Student: The target is a bacterial protein with an ArsR-type helix-turn-helix domain, and the binder is a nanobody.

Target sequence: MRAFDVLGDPVRRRILELLAEGERTSGAVTEVITAEFGISQPAVSQHLRVLRDTGFATVRAEGTRRLYAVDAAPLREVDAWLDRFRTR

Starting nanobody, numbered sequentially along its chain: QVQLVETGGGLVQAGGSLRLSCAASGNISSIRIMGWFRQAPGKQRELVAAINRRGGAEYADSVKGRFTISRDNTKGSVYLQMNSLKPEDTAVYYCAAIALLPRGGFSEYWGRGTQVTVSS

Co-folded model of the target and the binder:
């Protein structure tokens, strides 16, 4: 349920699409999103925070860089949870 | 890649019924979850119903008992039967599909949407 609220926002959907293509720094994500949506860097950072807090994105350190990646964990939980409501 | 095309929208009087259809094409074997979302003017897109490959389904509270989601995994199709329609159900309805990737990631696909208008 919360997972689908995350997917209701077009900016977050576009961020997840970018991360599905490969790991990216927050700066790389910000550059694309500010250009495409015309929103501020702090607004992009807030979306990234929501994605991280909800489990849709993970961050790993690579030297001095932080790389964001998409994670299906919230959706795998929803998939498993939906099994409780199968029509038999 | 996956493409989704919605059909079945239209104008209907309150209390009436509509059936939405969504056809998926492309690499549909990886799709684990399909669903319907809707967006009314000035609002965020919201979940209406979701269904997994095994037929497990869940609904938004506002549509429980009135809407039924179903899925044909062979065709890659998902359907939304909408009964007892109300003016507040008026929205663009979007089909969505979620593919889970081997590395623990996912891809999401969206249709262009179909308009549903419920007159009082």
């Amino acid at each position: 349920m919360r997972a689908f609220d995350v997917l209701g926002d077009p900016v977050r959907r576009r961020i997840l699409e970018l991360l599905a293509e490969g790991e990216r720094t927050s700066g790389a994500v910000t550059e694309v999103i500010t250009a495409e949506f015309g929103i501020s860097q702090p607004a992009v950072s807030q979306h990234l925070r929501v994605l991280r807090d909800t489990g849709f994105a993970t961050v790993r350190a690579e030297g001095t860089r932080r790389l964001y990646a998409v994670d299906a964990a919230p959706l795998r939980e929803v998939d498993a949870w939906l099994d409780r409501f199968r029509t038999r | 890649q996956v493409q989704l095309v919605e059909t079945g929208g239209g104008l209907v009087q309150a209390g009436g019924s509509l059936r939405l259809s969504c056809a998926a094409s492309g690499n549909i074997s990886s799709i684990r979850i399909m669903g319907w979302f809707r967006q009314a003017p000035g609002k965020q897109r919201e979940l209406v119903a979701a269904i997994n490959r095994r037929g497990g389904a869940e609904y938004a509270d506002s549509v429980k008992g009135r809407f039924t989601i179903s899925r044909d995994n062979t065709k890659g199709s998902v359907y939304l039967q909408m009964n007892s329609l109300k003016p507040e159900d008026t929205a663009v309805y979007y089909c969505a599909a979620i593919a889970l990737l081997p590395r623990g990631g996912f891809s999401e696909y969206w249709g262009r949407g179909t308009q549903v208008t419920v007159s009082s």

Where is the site?

Tutor: It is mostly helical, with the target's hydrophobic F4, L75 and L82 alongside its charged R13, D79 and D83. All structures and outcomes here are computed rather than measured, so real binding may differ.

Student: The first design changes G to W at position 56 and L to Y at position 100. G56 in CDR2 grazes target L82, F85 and R86, while L100 in CDR3 rests on target R76. What happens?

Tutor: The calculation disfavors it, so the start remains the incumbent, our best so far. No reliable pose emerges to show why.

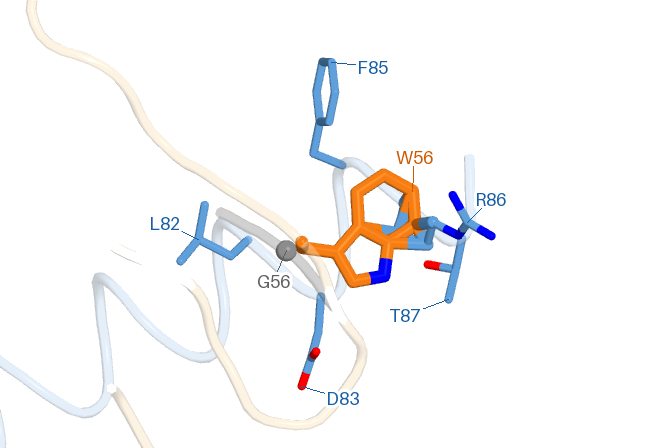
G to W at position 56 near target L82, F85 and R86, with the old side chain gray, the new orange and target residues blue. Dashes in these pictures mark polar contacts in a single prediction; the text counts only contacts that most of the models share.

Student: What about E to M at position 58, P to G at 102 and G to V at 105? E58 in CDR2 touches target M1 and W81. In CDR3, P102 has no lasting contact and G105 skims target V70 and A72.

Tutor: This is disfavored too, and its placement is uncertain. Altering proline and glycine may disturb the loop's shape.

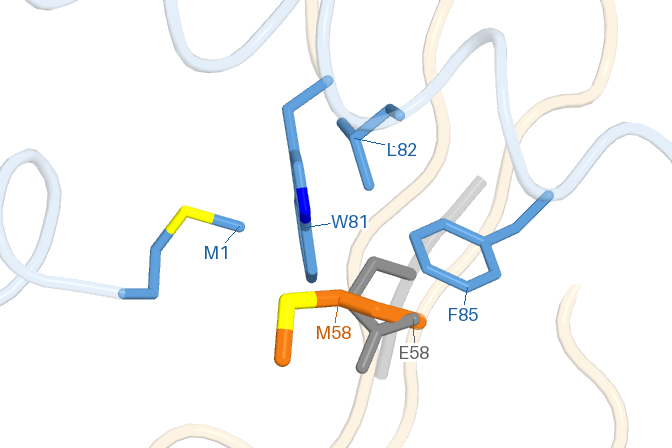
E to M at position 58, near target M1 and W81.

Student: And L to F at position 100, G to T at 104 and E to P at 108, all in CDR3? L100 meets target R76, G104 shares a backbone hydrogen bond with target A72, and E108 touches target R13.

Tutor: The calculation favors the incumbent. Without a dependable pose, no single replacement can be blamed.

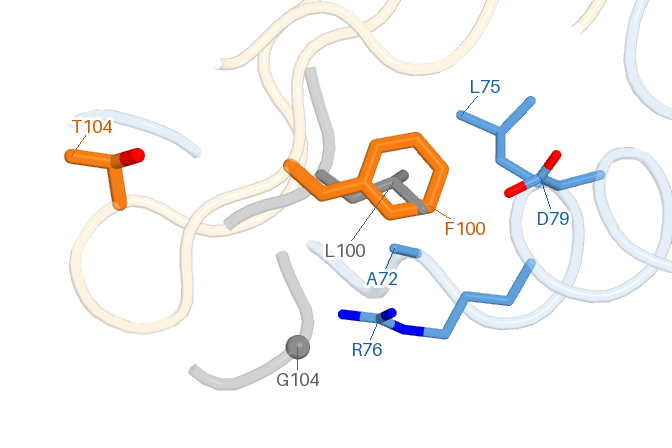
L to F at position 100 and G to T at 104, overlaid on the incumbent's pose near target A72 and R76.

Student: Take E to W at position 58 and E to Y at 108. The first glutamate contacts target M1 and W81, the second target R13.

Tutor: That design is favored and becomes the incumbent. W58 keeps the same partners, while Y108 lies against target R13 and E17, hydrogen bonding to E17 and the R13 backbone. Binder I98 also gains target F4 and L7. The rings may bury more surface, though their contributions cannot be separated.

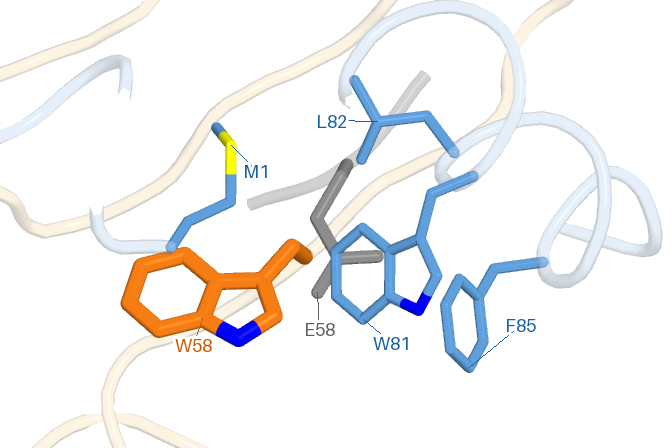
E to W at position 58, beside target M1 and W81.

Student: How about N to G at position 52 and Y to D at 108? N52 in CDR2 hydrogen bonds to target D79 and D83, as Y108 does to target R13 and E17.

Tutor: It is strongly disfavored, with no trustworthy pose. Glycine cannot supply asparagine's side-chain hydrogen bonds, and aspartate might repel target E17.

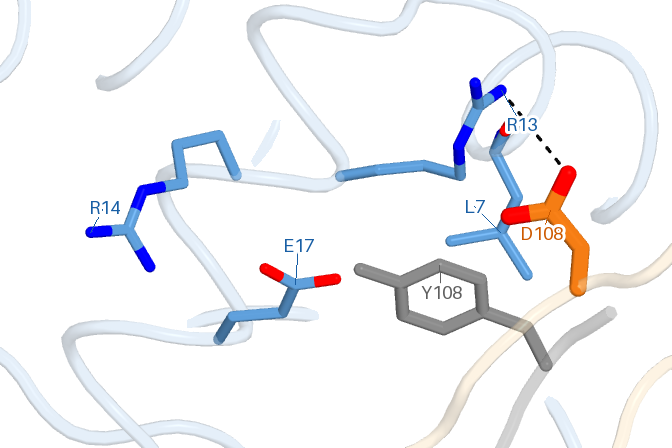
Y to D at position 108, near target R13 and E17.

Student: Next come L to G at position 100, F to L at 106 and Y to G at 108. L100 touches target L75 and R76, F106 in CDR3 covers target L16, V70, A72 and L75, and Y108 holds target R13 and E17.

Tutor: The calculation favors this, and all three replacements carry forward. G100 makes no stable contact, while L106 nestles among target L7, F56, V70, A72 and L75. The G108 backbone hydrogen bonds to target R13 and the backbone of target L7, and framework R45 gains a salt bridge to target D5. Smaller residues probably let the loop settle closer.

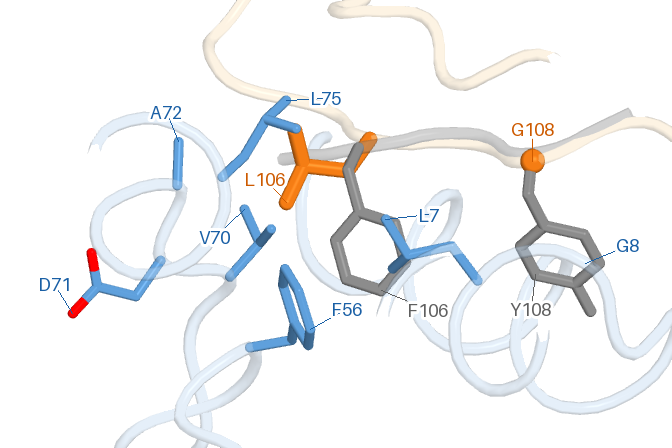
F to L at position 106 and Y to G at 108 near target L7, F56 and V70, with the old binder overlaid on the new pose.

Student: What of I to Y at position 33, M to F at 34 and N to R at 52? In CDR1, I33 contacts target F4, L75, V78, D79 and L82, and M34 brushes target F4. N52 bonds to target D79 and D83.

Tutor: They are heavily disfavored, and the binder cannot be placed reliably. Larger side chains may crowd this helical surface, even though arginine's charge suits the aspartates.

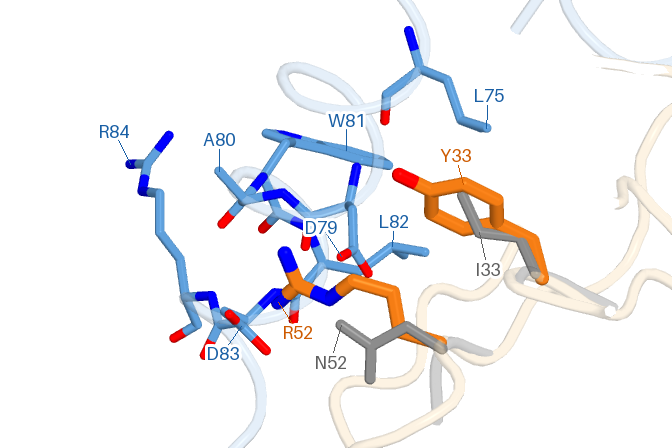
I to Y at position 33 and N to R at 52, overlaid on the incumbent's pose near target L75, D79 and D83.

Student: And G to Y at position 108 alone? The glycine's backbone bonds to target L7 and R13.

Tutor: The calculation strongly disfavors it and finds no convincing pose. Tyrosine belonged to a favored design when the binder had L100 and F106, so context matters. The present arrangement probably leaves no room for a ring.

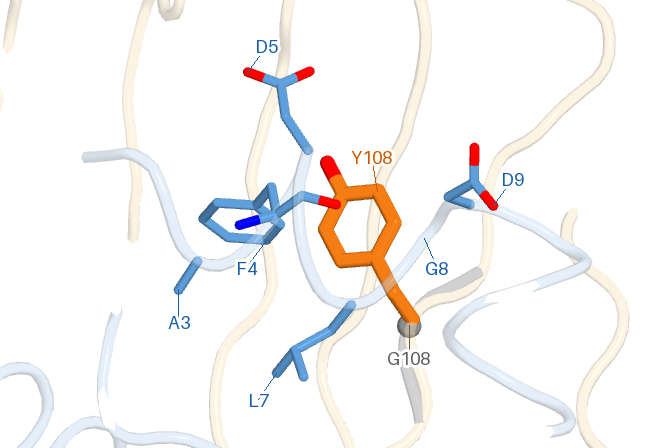
G to Y at position 108, overlaid on the incumbent's pose near target F4, L7 and G8.

Student: Consider N to M at position 52, R to T at 54 and G to A at 105. N52 hydrogen bonds to target D79 and D83, R54 in CDR2 forms salt bridges with both, and G105 grazes target A20.

Tutor: This is disfavored by a wide margin, with no clear placement. Removing both partners of the aspartates is a plausible cause.

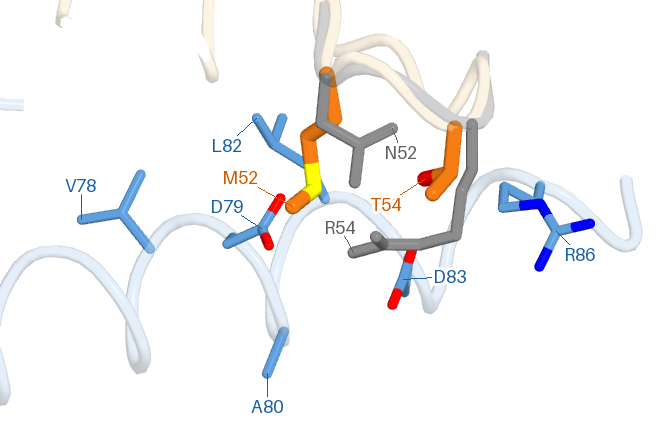
N to M at position 52 and R to T at 54, overlaid on the incumbent's pose near target D79 and D83.

Student: What about I to F at position 33 and G to E at 108? I33 sits among target F4, L75, V78, D79 and L82, and G108 bonds to target L7 and R13.

Tutor: The incumbent is strongly favored over it. The pose is unresolved, but either larger residue could obstruct a close fit.

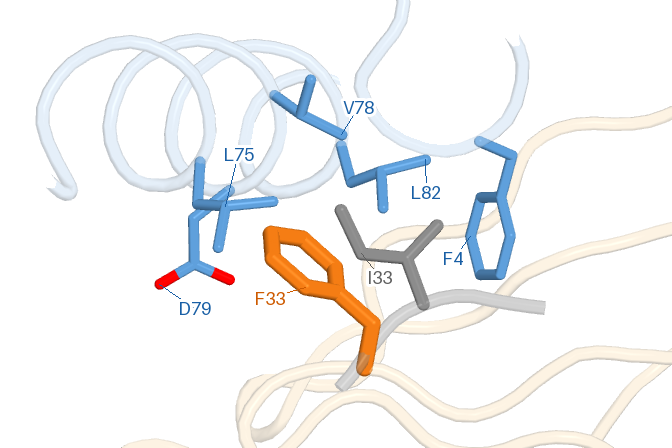
I to F at position 33, near target F4, L75 and L82.

Student: Now R to W at position 54, G to E at 56 and A to V at 57, all in CDR2? R54 pairs with target D79 and D83, G56 skims target L82 and R86, and A57 skims target L82 and F85.

Tutor: The calculation sharply disfavors them and gives no dependable pose. Losing a positive charge and adding a negative one probably suits this acidic patch poorly.

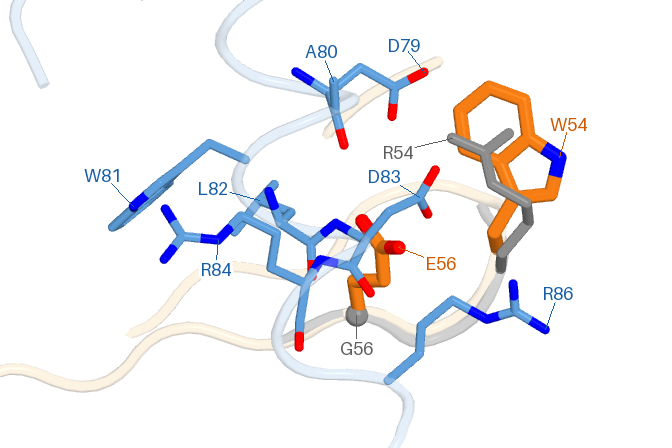
R to W at position 54 and G to E at 56, overlaid on the incumbent's pose near target D79, D83 and R86.

Student: Another design has R to Y at position 32, I to V at 98 and G to E at 108. R32 in CDR1 forms a salt bridge with target D79, I98 in CDR3 contacts target A3, F4, L7 and L75, and G108 bonds to target L7 and R13.

Tutor: It is strongly disfavored, with uncertain placement. Crowding at 108 could suffice, so this says little about the other two positions.

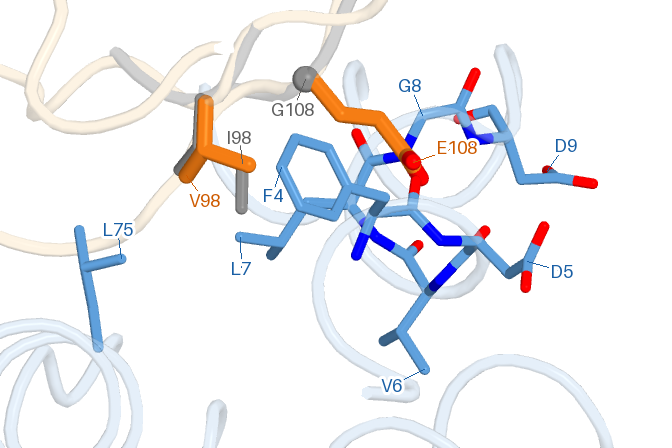
G to E at position 108 and I to V at 98, overlaid on the incumbent's pose near target F4, L7 and L75.

Student: How does W to I at position 58 fare? The tryptophan now rests on target W81 and F85.

Tutor: It is favored and gives a new incumbent. I58 keeps both contacts and adds target L82, suggesting that a compact, branched side chain fits this hydrophobic patch better.

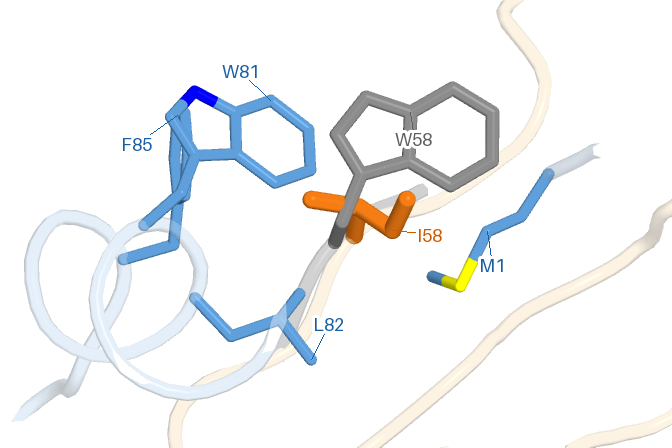
W to I at position 58, beside target W81, L82 and F85.

Student: And G to S at position 56, L to F at 106 and G to A at 108? G56 brushes target L82, F85 and R86, L106 contacts target F56, V70, A72 and L75, and G108 bonds to target L7 and R13.

Tutor: The calculation heavily disfavors this, leaving no reliable pose. Every replacement adds bulk. Even a methyl group at 108 may be too much, though it is not tested alone.

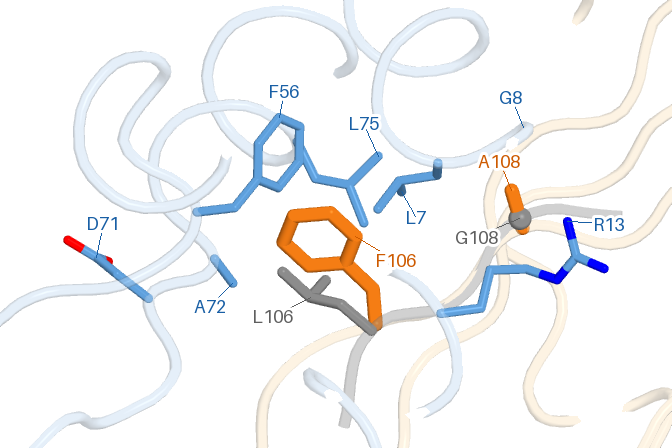
L to F at position 106 and G to A at 108, near target L7, R13 and F56.

Student: What about G to I at position 105, where the glycine only just reaches target A20?

Tutor: The calculation favors it, so I105 is kept. It has no consistent target contact, and binder L106 loses target A72. The contacts do not explain the gain.

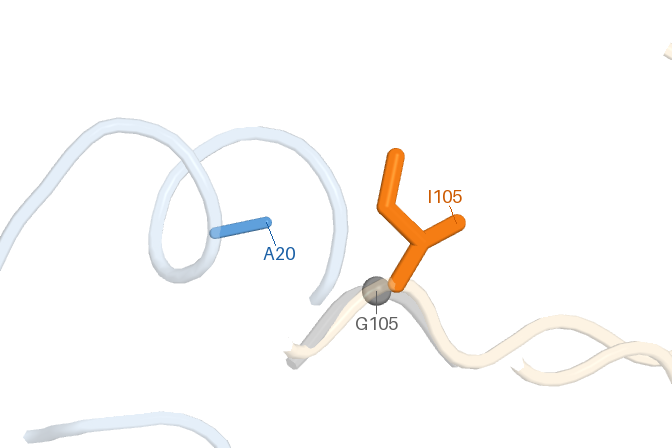
G to I at position 105, near target A20.

Student: And R to H at position 103? This CDR3 arginine has no regular partner on the target.

Tutor: The calculation is essentially indifferent, and the incumbent stays. Histidine finds no partner either, which probably explains the tie, although binder R54 loses a backbone hydrogen bond to target R86.

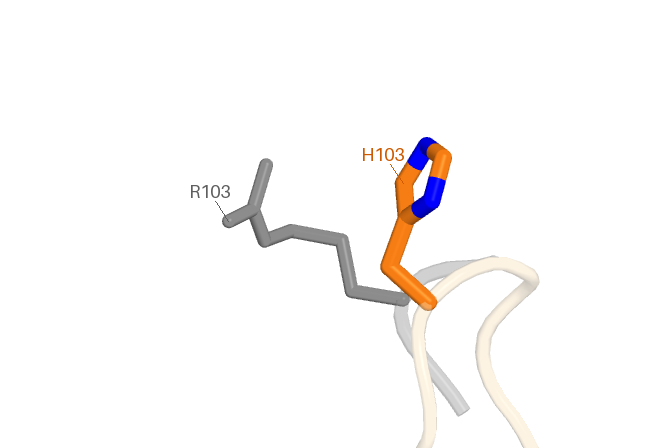
R to H at position 103, with no target residue near enough to draw.

Student: Take G to A at position 55, G to L at 100 and S to A at 107. G55 in CDR2 grazes target F85 and R86, G100 grazes target L75, and S107 in CDR3 hydrogen bonds to target R13.

Tutor: This design is favored and takes over as incumbent. A55 still only skims the same residues, L100 reaches target A72, and A107 rests against target R13 without the hydrogen bond. Binder L106 regains target A72. Added nonpolar contact may help, but no replacement earns the credit alone.

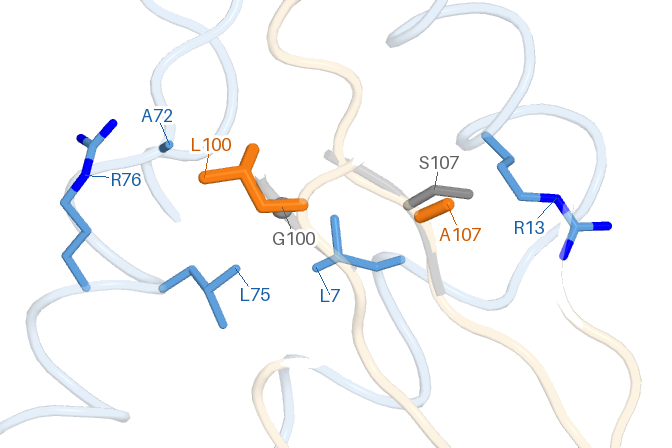
S to A at position 107 and G to L at 100, near target R13 and A72.

Student: Which design is best overall?

Tutor: That one, which the calculation favors far above the start, with a confidently predicted interface. It carries A55, I58, I105, L106, A107 and G108, and position 100 is leucine again.

Final sequence: QVQLVETGGGLVQAGGSLRLSCAASGNISSIRIMGWFRQAPGKQRELVAAINRRAGAIYADSVKGRFTISRDNTKGSVYLQMNSLKPEDTAVYYCAAIALLPRGILAGYWGRGTQVTVSS

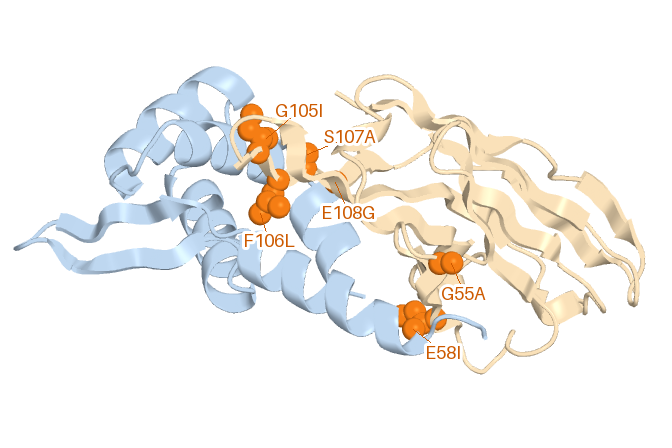
The final complex, with the target pale blue, the binder pale orange and side chains differing from the start as orange spheres.

Student: So what does this target want from a binder?

Tutor: The predictions favor positive charges and hydrogen bond donors facing target D79 and D83, supplied by binder R32, N52 and R54, although these were only ever replaced alongside other residues.

On the hydrophobic surfaces they favor medium-sized aliphatic side chains: binder I33 and I98 against target F4 and L75, binder I58 against target W81, L82 and F85, and binder L106 against target F56, V70, A72 and L75. The framework contributes too, with F37 and W110 on target F4 and R45 paired with target D5.

In this arrangement they favor glycine at binder position 108, whose backbone bonds to target L7 and R13. They argue most clearly against a large side chain there. With less certainty, because the replacements came in groups, they also disfavor aromatic rings at binder position 33, anything larger than glycine at 56, and leaving the target's aspartates without their polar partners.